A binder at this site had to satisfy quite different kinds of chemistry at once: a helical face where an acidic side chain sits beside small hydrophobic ones, a short strand, and a polar loop with exposed backbone and charged neighbours. The target was a bacterial biphenyl-2,3-diol 1,2-dioxygenase III-related protein, possibly just one domain of it, and the binder was a helical minibinder of 93 residues. All the structures and binding effects described here were computed, and none was measured.

Target sequence: MLITGIDHVVITVQDVEKTLAFYVAGLGMSLDSRNGRLALTFGNQKINIHRQKAEFTPAAQNVTYGSMDICFTAEGDIEQIKAELESRGLVIELGVVPRTGAQGPIDSLYLRDPDGNLVEISVYK

Starting binder: NKESRELVKRIRKRLKKELGREISAASLYILVDFFRYNDAKSEEKAKKNFKAQAKTNEVLAELVEKYGLKEFLKILAVGFRLYKKVKKELAAQ

Co-folded model of the target and the binder:
Amino acid sequence: MLITGIDHVVITVQDVEKTLAFYVAGLGMSLDSRNGRLALTFGNQKINIHRQKAEFTPAAQNVTYGSMDICFTAEGDIEQIKAELESRGLVIELGVVPRTGAQGPIDSLYLRDPDGNLVEISVYK
Amino acid sequence: NKESRELVKRIRKRLKKELGREISAASLYILVDFFRYNDAKSEEKAKKNFKAQAKTNEVLAELVEKYGLKEFLKILAVGFRLYKKVKKELAAQ
């Protein structure tokens, strides 16, 4: 067996209105709502949204709001990305700061989503 | 994405003007996505598809619950017309 990547992850949210404002309107992800489930799509991956703990089973055993800490990669100039996110009303909690990604050095921005999850936006050097 | 954000922004503004009520942005993102993946050619087809799919799609069923059936059918009708109009406007830019 050979694992080649992450296909998707799940977030559990308290207020879908705020979630879509953050991820779709703010970060520019796409919504997929077919088949009775909400998902955010970007690149060749997705985030499935659970609108309450254990909305679908099997589910994470100890769902805790704010426990997600995830880094998304983006392309472009990190300072221009920061300015664009701020112009859309998003708050940059920390950044720009240098970090180390899975494939080498990155510049990063940190935000908090509506459920208190830590969201990092990074560009590779 | 940028197209979805602009679609929802324009439809929300015009829908509020036509129906005299506020429709949440999240509801419109869901409705716009429904119009996109169903790609109905008429309002009648869009209503038929929504009714059929809402029986098993909890996300769609909750839109009806949120606004009530009578008001939601108005939202769906006006929303479909605006979706087609605004999508055509954006394509012409």

In the starting model, the binder's N-terminus lay along target Gly28 to Ser30, and the beginning of its second helix met target Glu17. Binder Asp33, Asn57 and Val59 surrounded the target stretch from Ser33 to Leu38, while binder Glu58 and Glu62 paired with target Arg51. Each variant was built on the best design so far, the incumbent, and compared with it. Only a variant that came out ahead passed on its edits.

## Variant 1

N1D+S24N+K66V came out behind in the prediction. Binder Asp1 kept the hydrogen bonds that Asn1 had made to target Gly28, Met29 and Ser30, and Val66 gave up only a glancing contact with target Glu17. Binder Asn24, however, merely rested against Glu17 where serine had hydrogen-bonded to it, and the backbone bonds from binder Ala25 and Ala26 to that glutamate disappeared too. Losing this polar cradle was the likeliest cost.

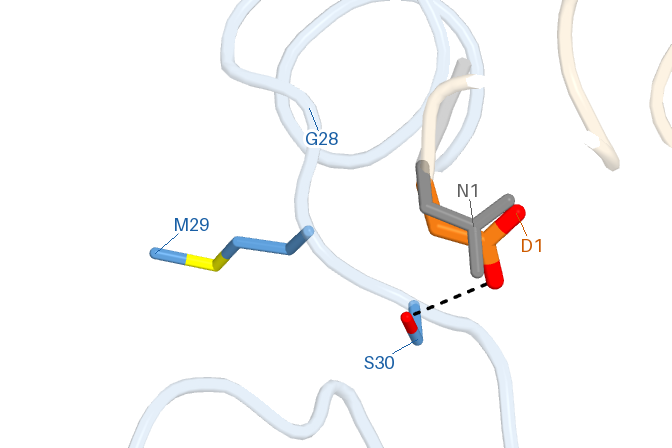
N1D beside target Gly28, Met29 and Ser30, with the old side chain in gray, the new one in orange and target residues in blue. Dashes in these pictures mark polar contacts in a single prediction; a bond that most other predictions lack is treated as absent in the text.

## Variant 2

Y29K+I30M+V59G was predicted to impair binding, and the binder adopted a different pose. Binder Lys29 lost the tyrosine's contact with target Val24, while Met30 leaned on target Arg34. Binder Val59 had nestled against target Gly36, Arg37 and Leu38; glycine offered only a backbone hydrogen bond to target Asp32. Stripping away these hydrophobic supports probably let the binder shift.

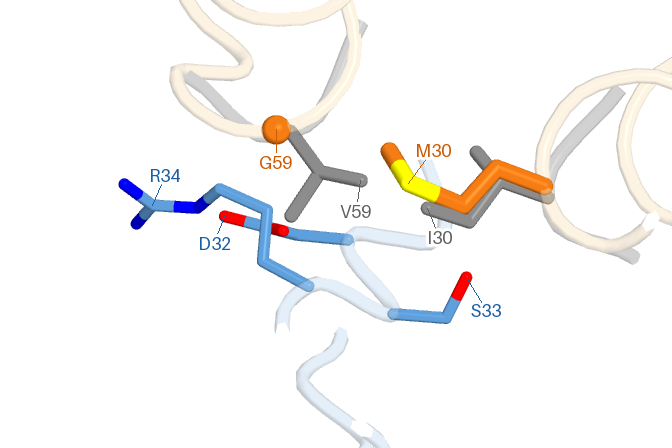
V59G and I30M near target Asp32, Ser33 and Arg34, with the old binder laid onto the new pose.

## Variant 3

With E58V+V59K+E62D, computed binding went down sharply, and the binder could not be placed reliably. In the incumbent, binder Glu58 and Glu62 had formed salt bridges with target Arg51. The edits removed one acid, shortened the other and put a positive charge in the snug position of binder Val59, a combination that plausibly suited this arginine-rich patch badly.

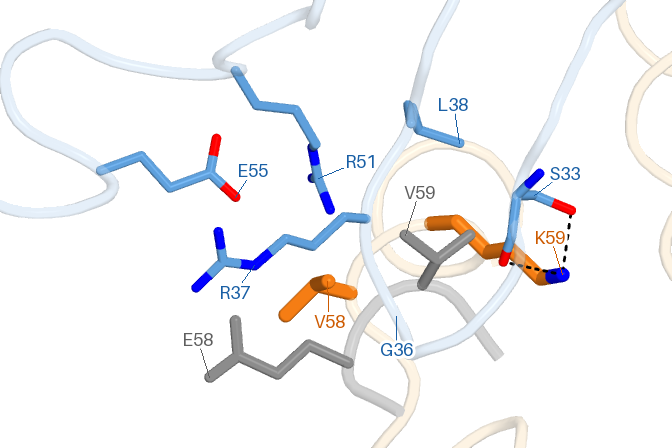
V59K and E58V with target Gly36, Arg37, Leu38, Arg51 and Glu55.

## Variant 4

S24K+I30T+D33Y was a far poorer predicted binder, with no trustworthy bound arrangement. Binder Ser24 had hydrogen-bonded to target Glu17, and binder Asp33 to both the backbone and side chain of target Ser33, while Ile30 had only brushed the surface. Lysine and tyrosine may have been too large to reproduce those close polar contacts.

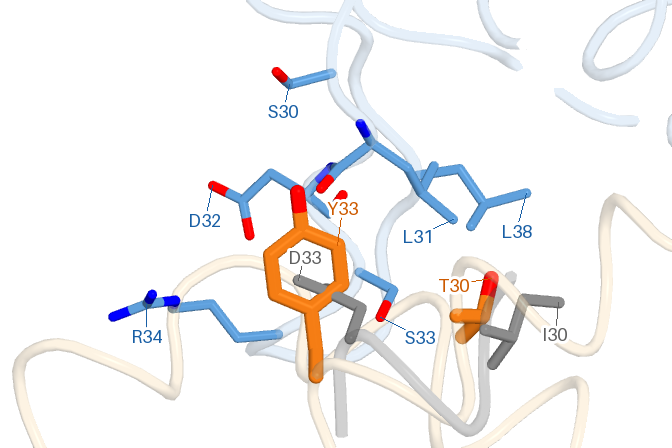
D33Y and I30T near target Leu31 to Arg34 and Leu38, with the variant laid onto the earlier design's pose.

## Variant 5

N38S+E44K+V59I came out ahead in the prediction and became the incumbent. Binder positions 38 and 44 had no lasting contact with the target before or after. Binder Ile59 lay against target Gly36, Arg37 and Leu38, just as valine had. Its extra carbon may have filled that space better, but the contacts were unchanged and did not establish which edit helped.

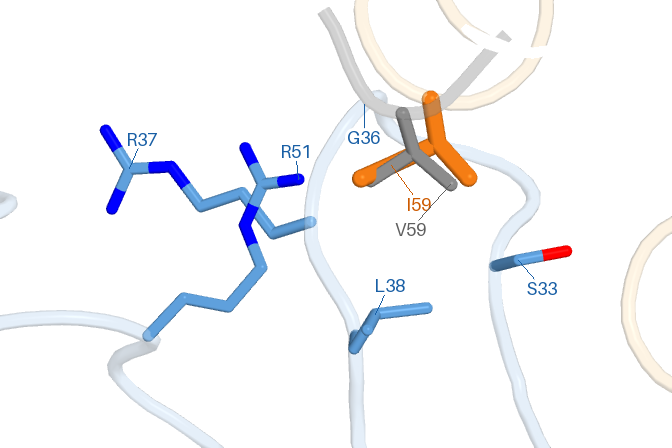
V59I against target Gly36, Arg37 and Leu38, with Ser33 and Arg51 nearby.

## Variant 6

Y37F+N57Q+E62I was expected to hurt badly, and its placement on the target was uncertain. Binder Tyr37 had rested on target Arg34, binder Asn57 had hydrogen-bonded to the backbone of target Ser33 and Arg34, and binder Glu62 had paired with target Arg51. Isoleucine could form no salt bridge, and the longer glutamine may have overshot the backbone.

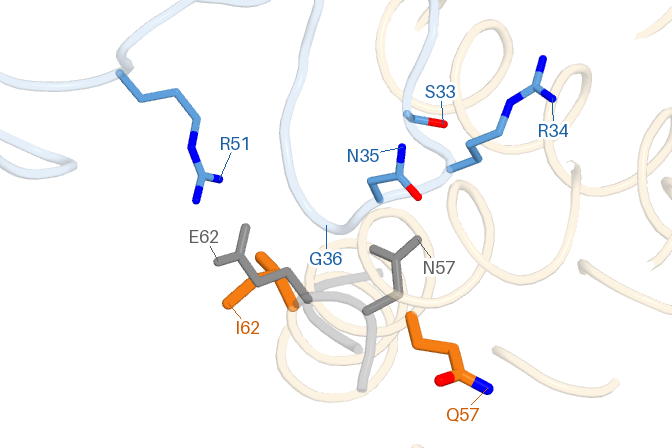
N57Q and E62I near target Ser33 to Gly36 and Arg51, with the variant laid onto the earlier design's pose.

## Variant 7

D33N+N57Q fell far behind in the prediction, again without a dependable pose. Both edits were chemically mild, but binder Asp33 and Asn57 each bonded to the target loop at Ser33. Asparagine removed a charge and swapped an acceptor for a donor, while glutamine moved the amide outward by one carbon. I inferred that this loop demanded precise hydrogen-bond geometry, although either edit could have been responsible.

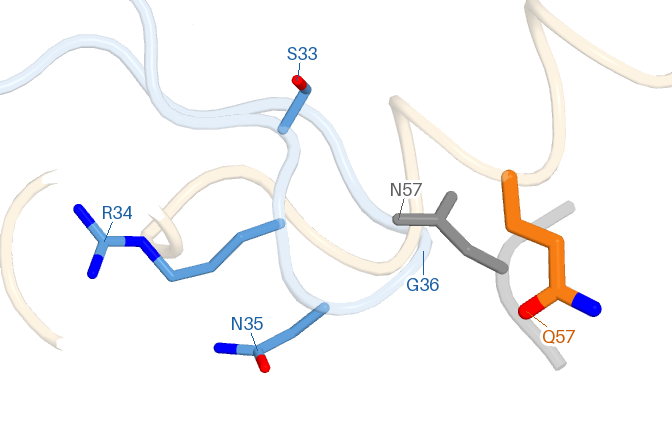
N57Q beside target Ser33, Arg34, Asn35 and Gly36, with the variant laid onto the earlier design's pose.

## Variant 8

A26L+R36K+E62L was a poorer predicted binder. Binder Leu26 reached target Val16 and Leu20 as well as Glu17, but the hydrogen bonds to Glu17 from its own backbone and from binder Ser24 were lost. Binder Leu62 only grazed target Arg51, and Lys36 withdrew from an unfavorable approach to target Arg34. The added hydrophobic contact apparently did not repay the lost polar bonds.

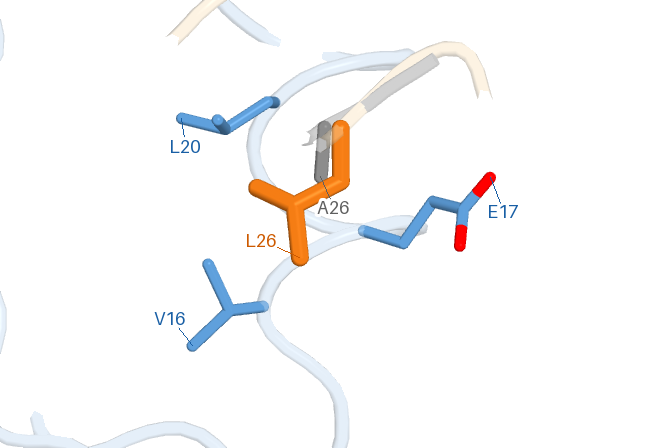
A26L with target Val16, Glu17 and Leu20.

## Variant 9

Computed binding went down steeply with N1L+Y37L+E62D. Binder Leu1 left the target, giving up a backbone bond to Met29, yet Leu37 still lay on target Arg34 and Asp62 still paired with target Arg51. Elsewhere, binder Ala25 lost its bond to target Glu17 and binder Asn57 its bond to target Ser33, while binder Lys66 gained a salt bridge to Glu17. These scattered changes did not clearly explain so large a drop.

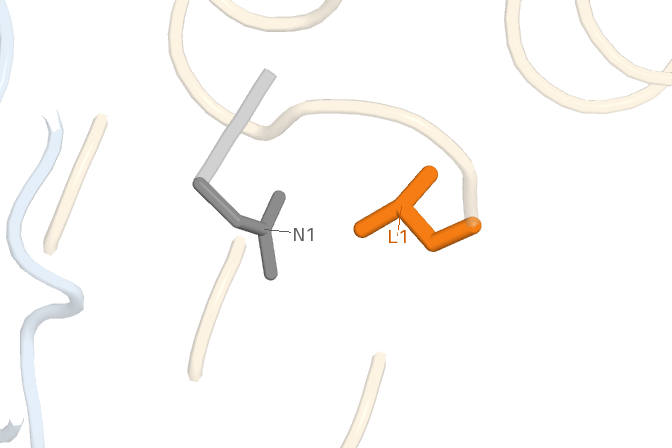
N1L with the old binder laid onto the new pose, where no target residue is close enough to be drawn.

## Variant 10

R5M+A26I was predicted to impair binding. Binder Met5 escaped the arginine's proximity to target Arg88 but kept little of its contact with target Ala25. Binder Ile26 touched target Glu17 and Leu20, while the hydrogen bonds to Glu17 from binder positions 24, 25 and 26 all vanished. As with leucine, extra bulk seemed to disturb the cradle around that glutamate.

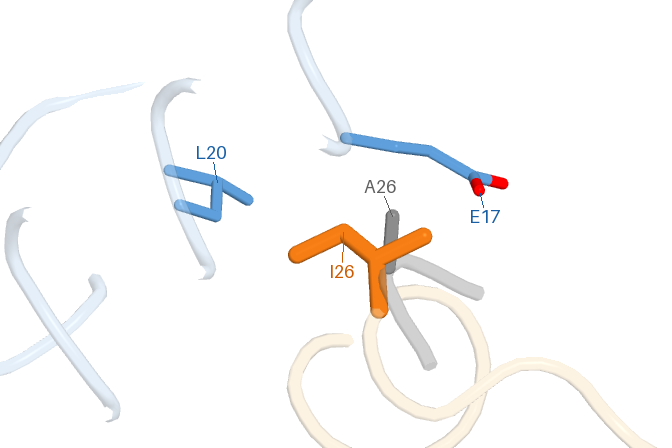
A26I next to target Glu17 and Leu20.

## Variant 11

For A26F+N57F+E62S, the prediction was much poorer and gave no reliable binding mode. Aromatic rings replaced binder Ala26, beside target Glu17, and binder Asn57, whose amide had bonded to the target loop backbone. Serine at binder position 62 removed the charge facing target Arg51. With such widely separated sites disturbed, no single edit could be blamed.

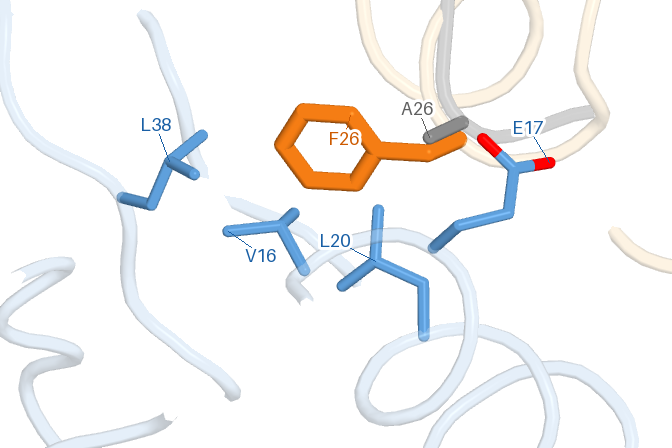
A26F near target Val16, Glu17, Leu20 and Leu38, with the variant laid onto the earlier design's pose.

## Variant 12

F35L+E58K was predicted to improve binding, and both edits were carried forward. Binder position 35 stayed out of contact. In the incumbent, binder Glu58 no longer paired with target Arg51 and only skimmed target Gly36. Lys58 formed a salt bridge with target Glu55 and lay against target Phe56, despite coming near Arg51. Lysine's charged tip and long aliphatic stem plausibly suited that pair, though an indirect effect of Leu35 remained possible.

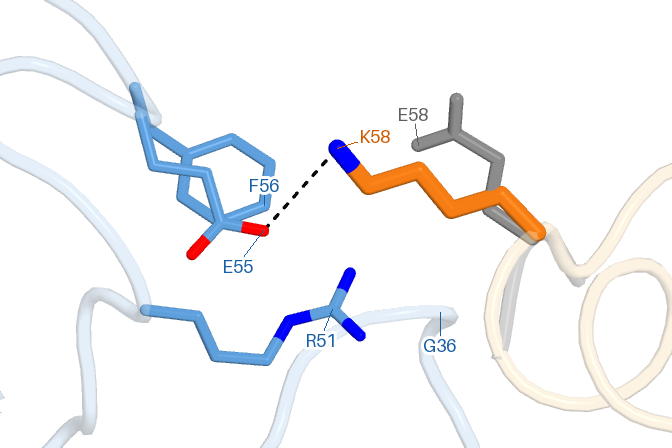
E58K among target Gly36, Arg51, Glu55 and Phe56.

## Variant 13

K2E+S4L+E22R was a better predicted binder and took over as the incumbent. None of the old side chains had engaged the target consistently, and binder Arg22 did not either. Binder Glu2 now touched target Gly28 and formed a salt bridge with target Arg88, though close to target Glu84. Binder Leu4 settled against target Val24, Ser30 and Leu31. Binder Asn1 lost its hydrogen bonds, while binder Arg36 gained one to Ser30. The N-terminal region seemed to have traded polar tethers for hydrophobic burial and an ion pair.

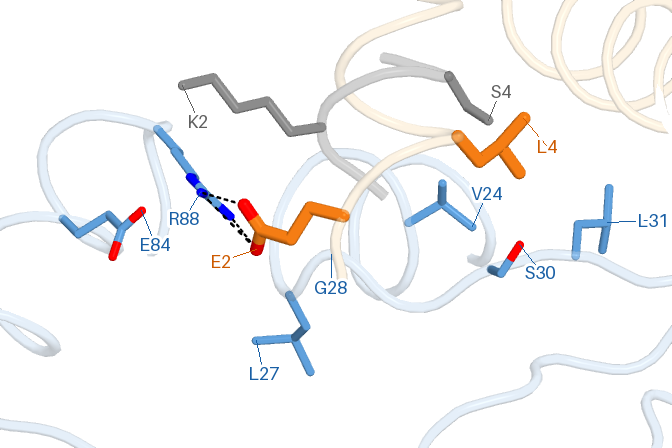
K2E and S4L with target Val24, Gly28, Ser30, Leu31, Glu84 and Arg88.

## Variant 14

A26Y+E62Y came out behind in the prediction. Binder Tyr26 spread across target Val16, Glu17, Leu20 and Leu38, but again its backbone bond and the binder Ser24 bond to Glu17 were gone. Binder Tyr62 lost touch with target Arg51, and binder Lys58 lost its salt bridge to target Glu55. Covering more surface seemed a poor substitute for those specific interactions.

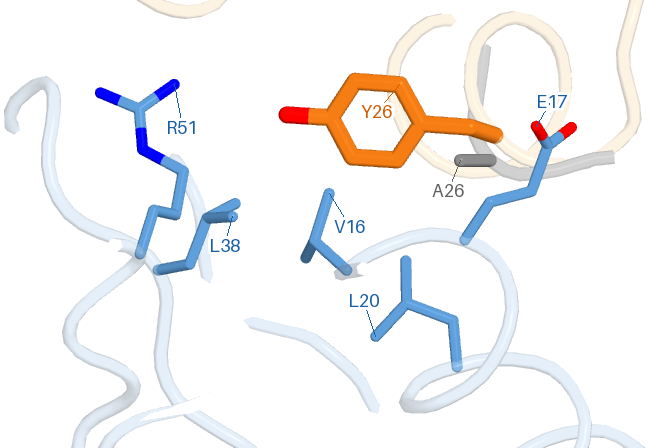
A26Y with target Val16, Glu17, Leu20, Leu38 and Arg51.

## Variant 15

L4F+S24M+I30R was expected to hurt considerably. Binder Phe4 kept leucine's partners, target Val24, Ser30 and Leu31, although binder Glu2 slipped off target Gly28. Binder Met24 touched target Glu17 without serine's hydrogen bond. Binder Ile30 had been resting on target Leu38, whereas Arg30 brought a positive charge close to target Arg51. That repulsion and the missing hydroxyl were the more probable causes.

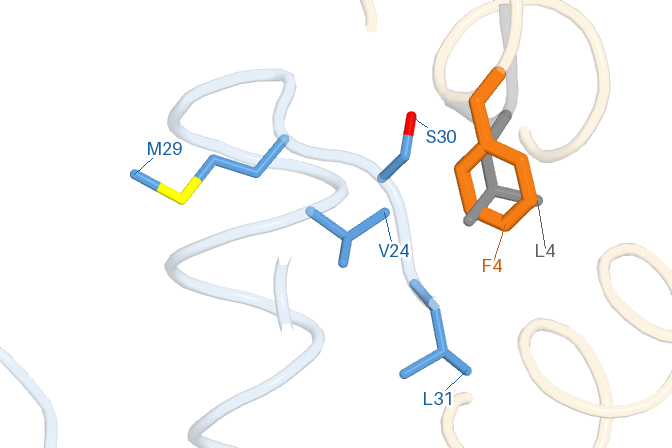
L4F beside target Val24, Met29, Ser30 and Leu31.

## Variant 16

With E2K+K58P+K70E, computed binding went down. Binder Lys2 disengaged, losing the salt bridge to target Arg88, and binder Leu4 also came away from the target despite being unedited. Binder Pro58 touched target Gly36 but could not pair with target Glu55, and position 70 stayed out of contact. The result suggested that Glu2 had helped to seat Leu4, although the other edits clouded that reading.

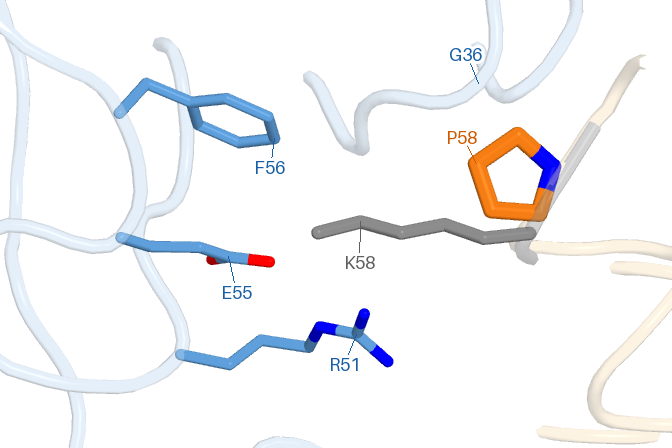
K58P near target Gly36, Arg51, Glu55 and Phe56.

## Variant 17

L4M+Y37F+K58E was a poorer predicted binder. Binder Met4 kept target Val24 and Leu31 but lost Ser30, as did binder Arg36, while binder Asn1 regained backbone bonds to target Gly28 and Met29. Binder Phe37 lay on target Arg34 as tyrosine had. Binder Glu58 gave up the salt bridge to target Glu55 and scarcely met the surface, consistent with lysine being the better match there.

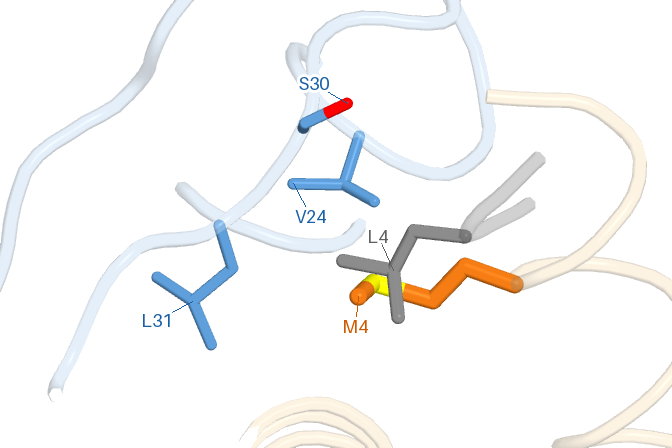
L4M with target Val24, Ser30 and Leu31.

## What the predictions favored

The best design was variant 13, which carried K2E+S4L+E22R+F35L+N38S+E44K+E58K+V59I. It came out far ahead of the start in the prediction, with a confidently modelled interface.

Final binder: NEELRELVKRIRKRLKKELGRRISAASLYILVDFLRYSDAKSEKKAKKNFKAQAKTNKILAELVEKYGLKEFLKILAVGFRLYKKVKKELAAQ

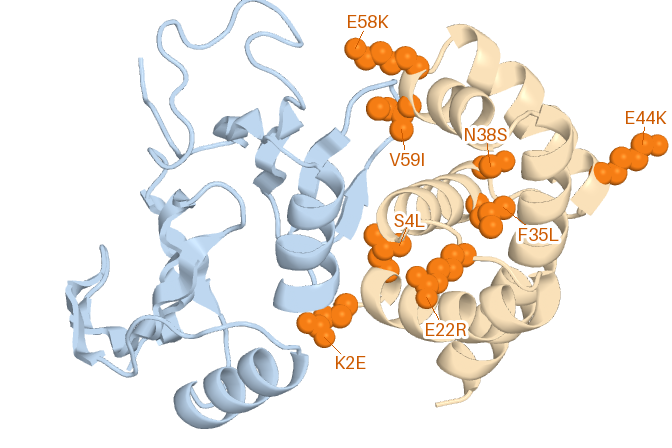
The whole final complex, with the target in pale blue, the binder in pale orange and side chains that differ from the start as orange spheres.

Every variant combined edits, so these preferences remained inferences. At target Glu17, the predictions favored serine at binder position 24 and a small alanine at 26, preserving side-chain and backbone hydrogen bonds. At the target loop around Ser33 and Arg34, they favored binder Asp33 and Asn57; every variant that altered either lost a reliable pose.

Hydrophobic side chains were favored at binder Leu4 and Tyr29, against target Val24 and its neighbours, and at binder Ile30 and Ile59, against target Leu38. The preferred charges faced complementary partners: binder Glu2 with target Arg88, binder Lys58 with target Glu55, and binder Glu62 with target Arg51.

The predictions argued against bulk at binder position 26, positive charge at 30 or 59, glycine at 59, and loss of the acid at 62. Above all, they disfavored gaining hydrophobic contact at the expense of the hydrogen bonds to target Glu17.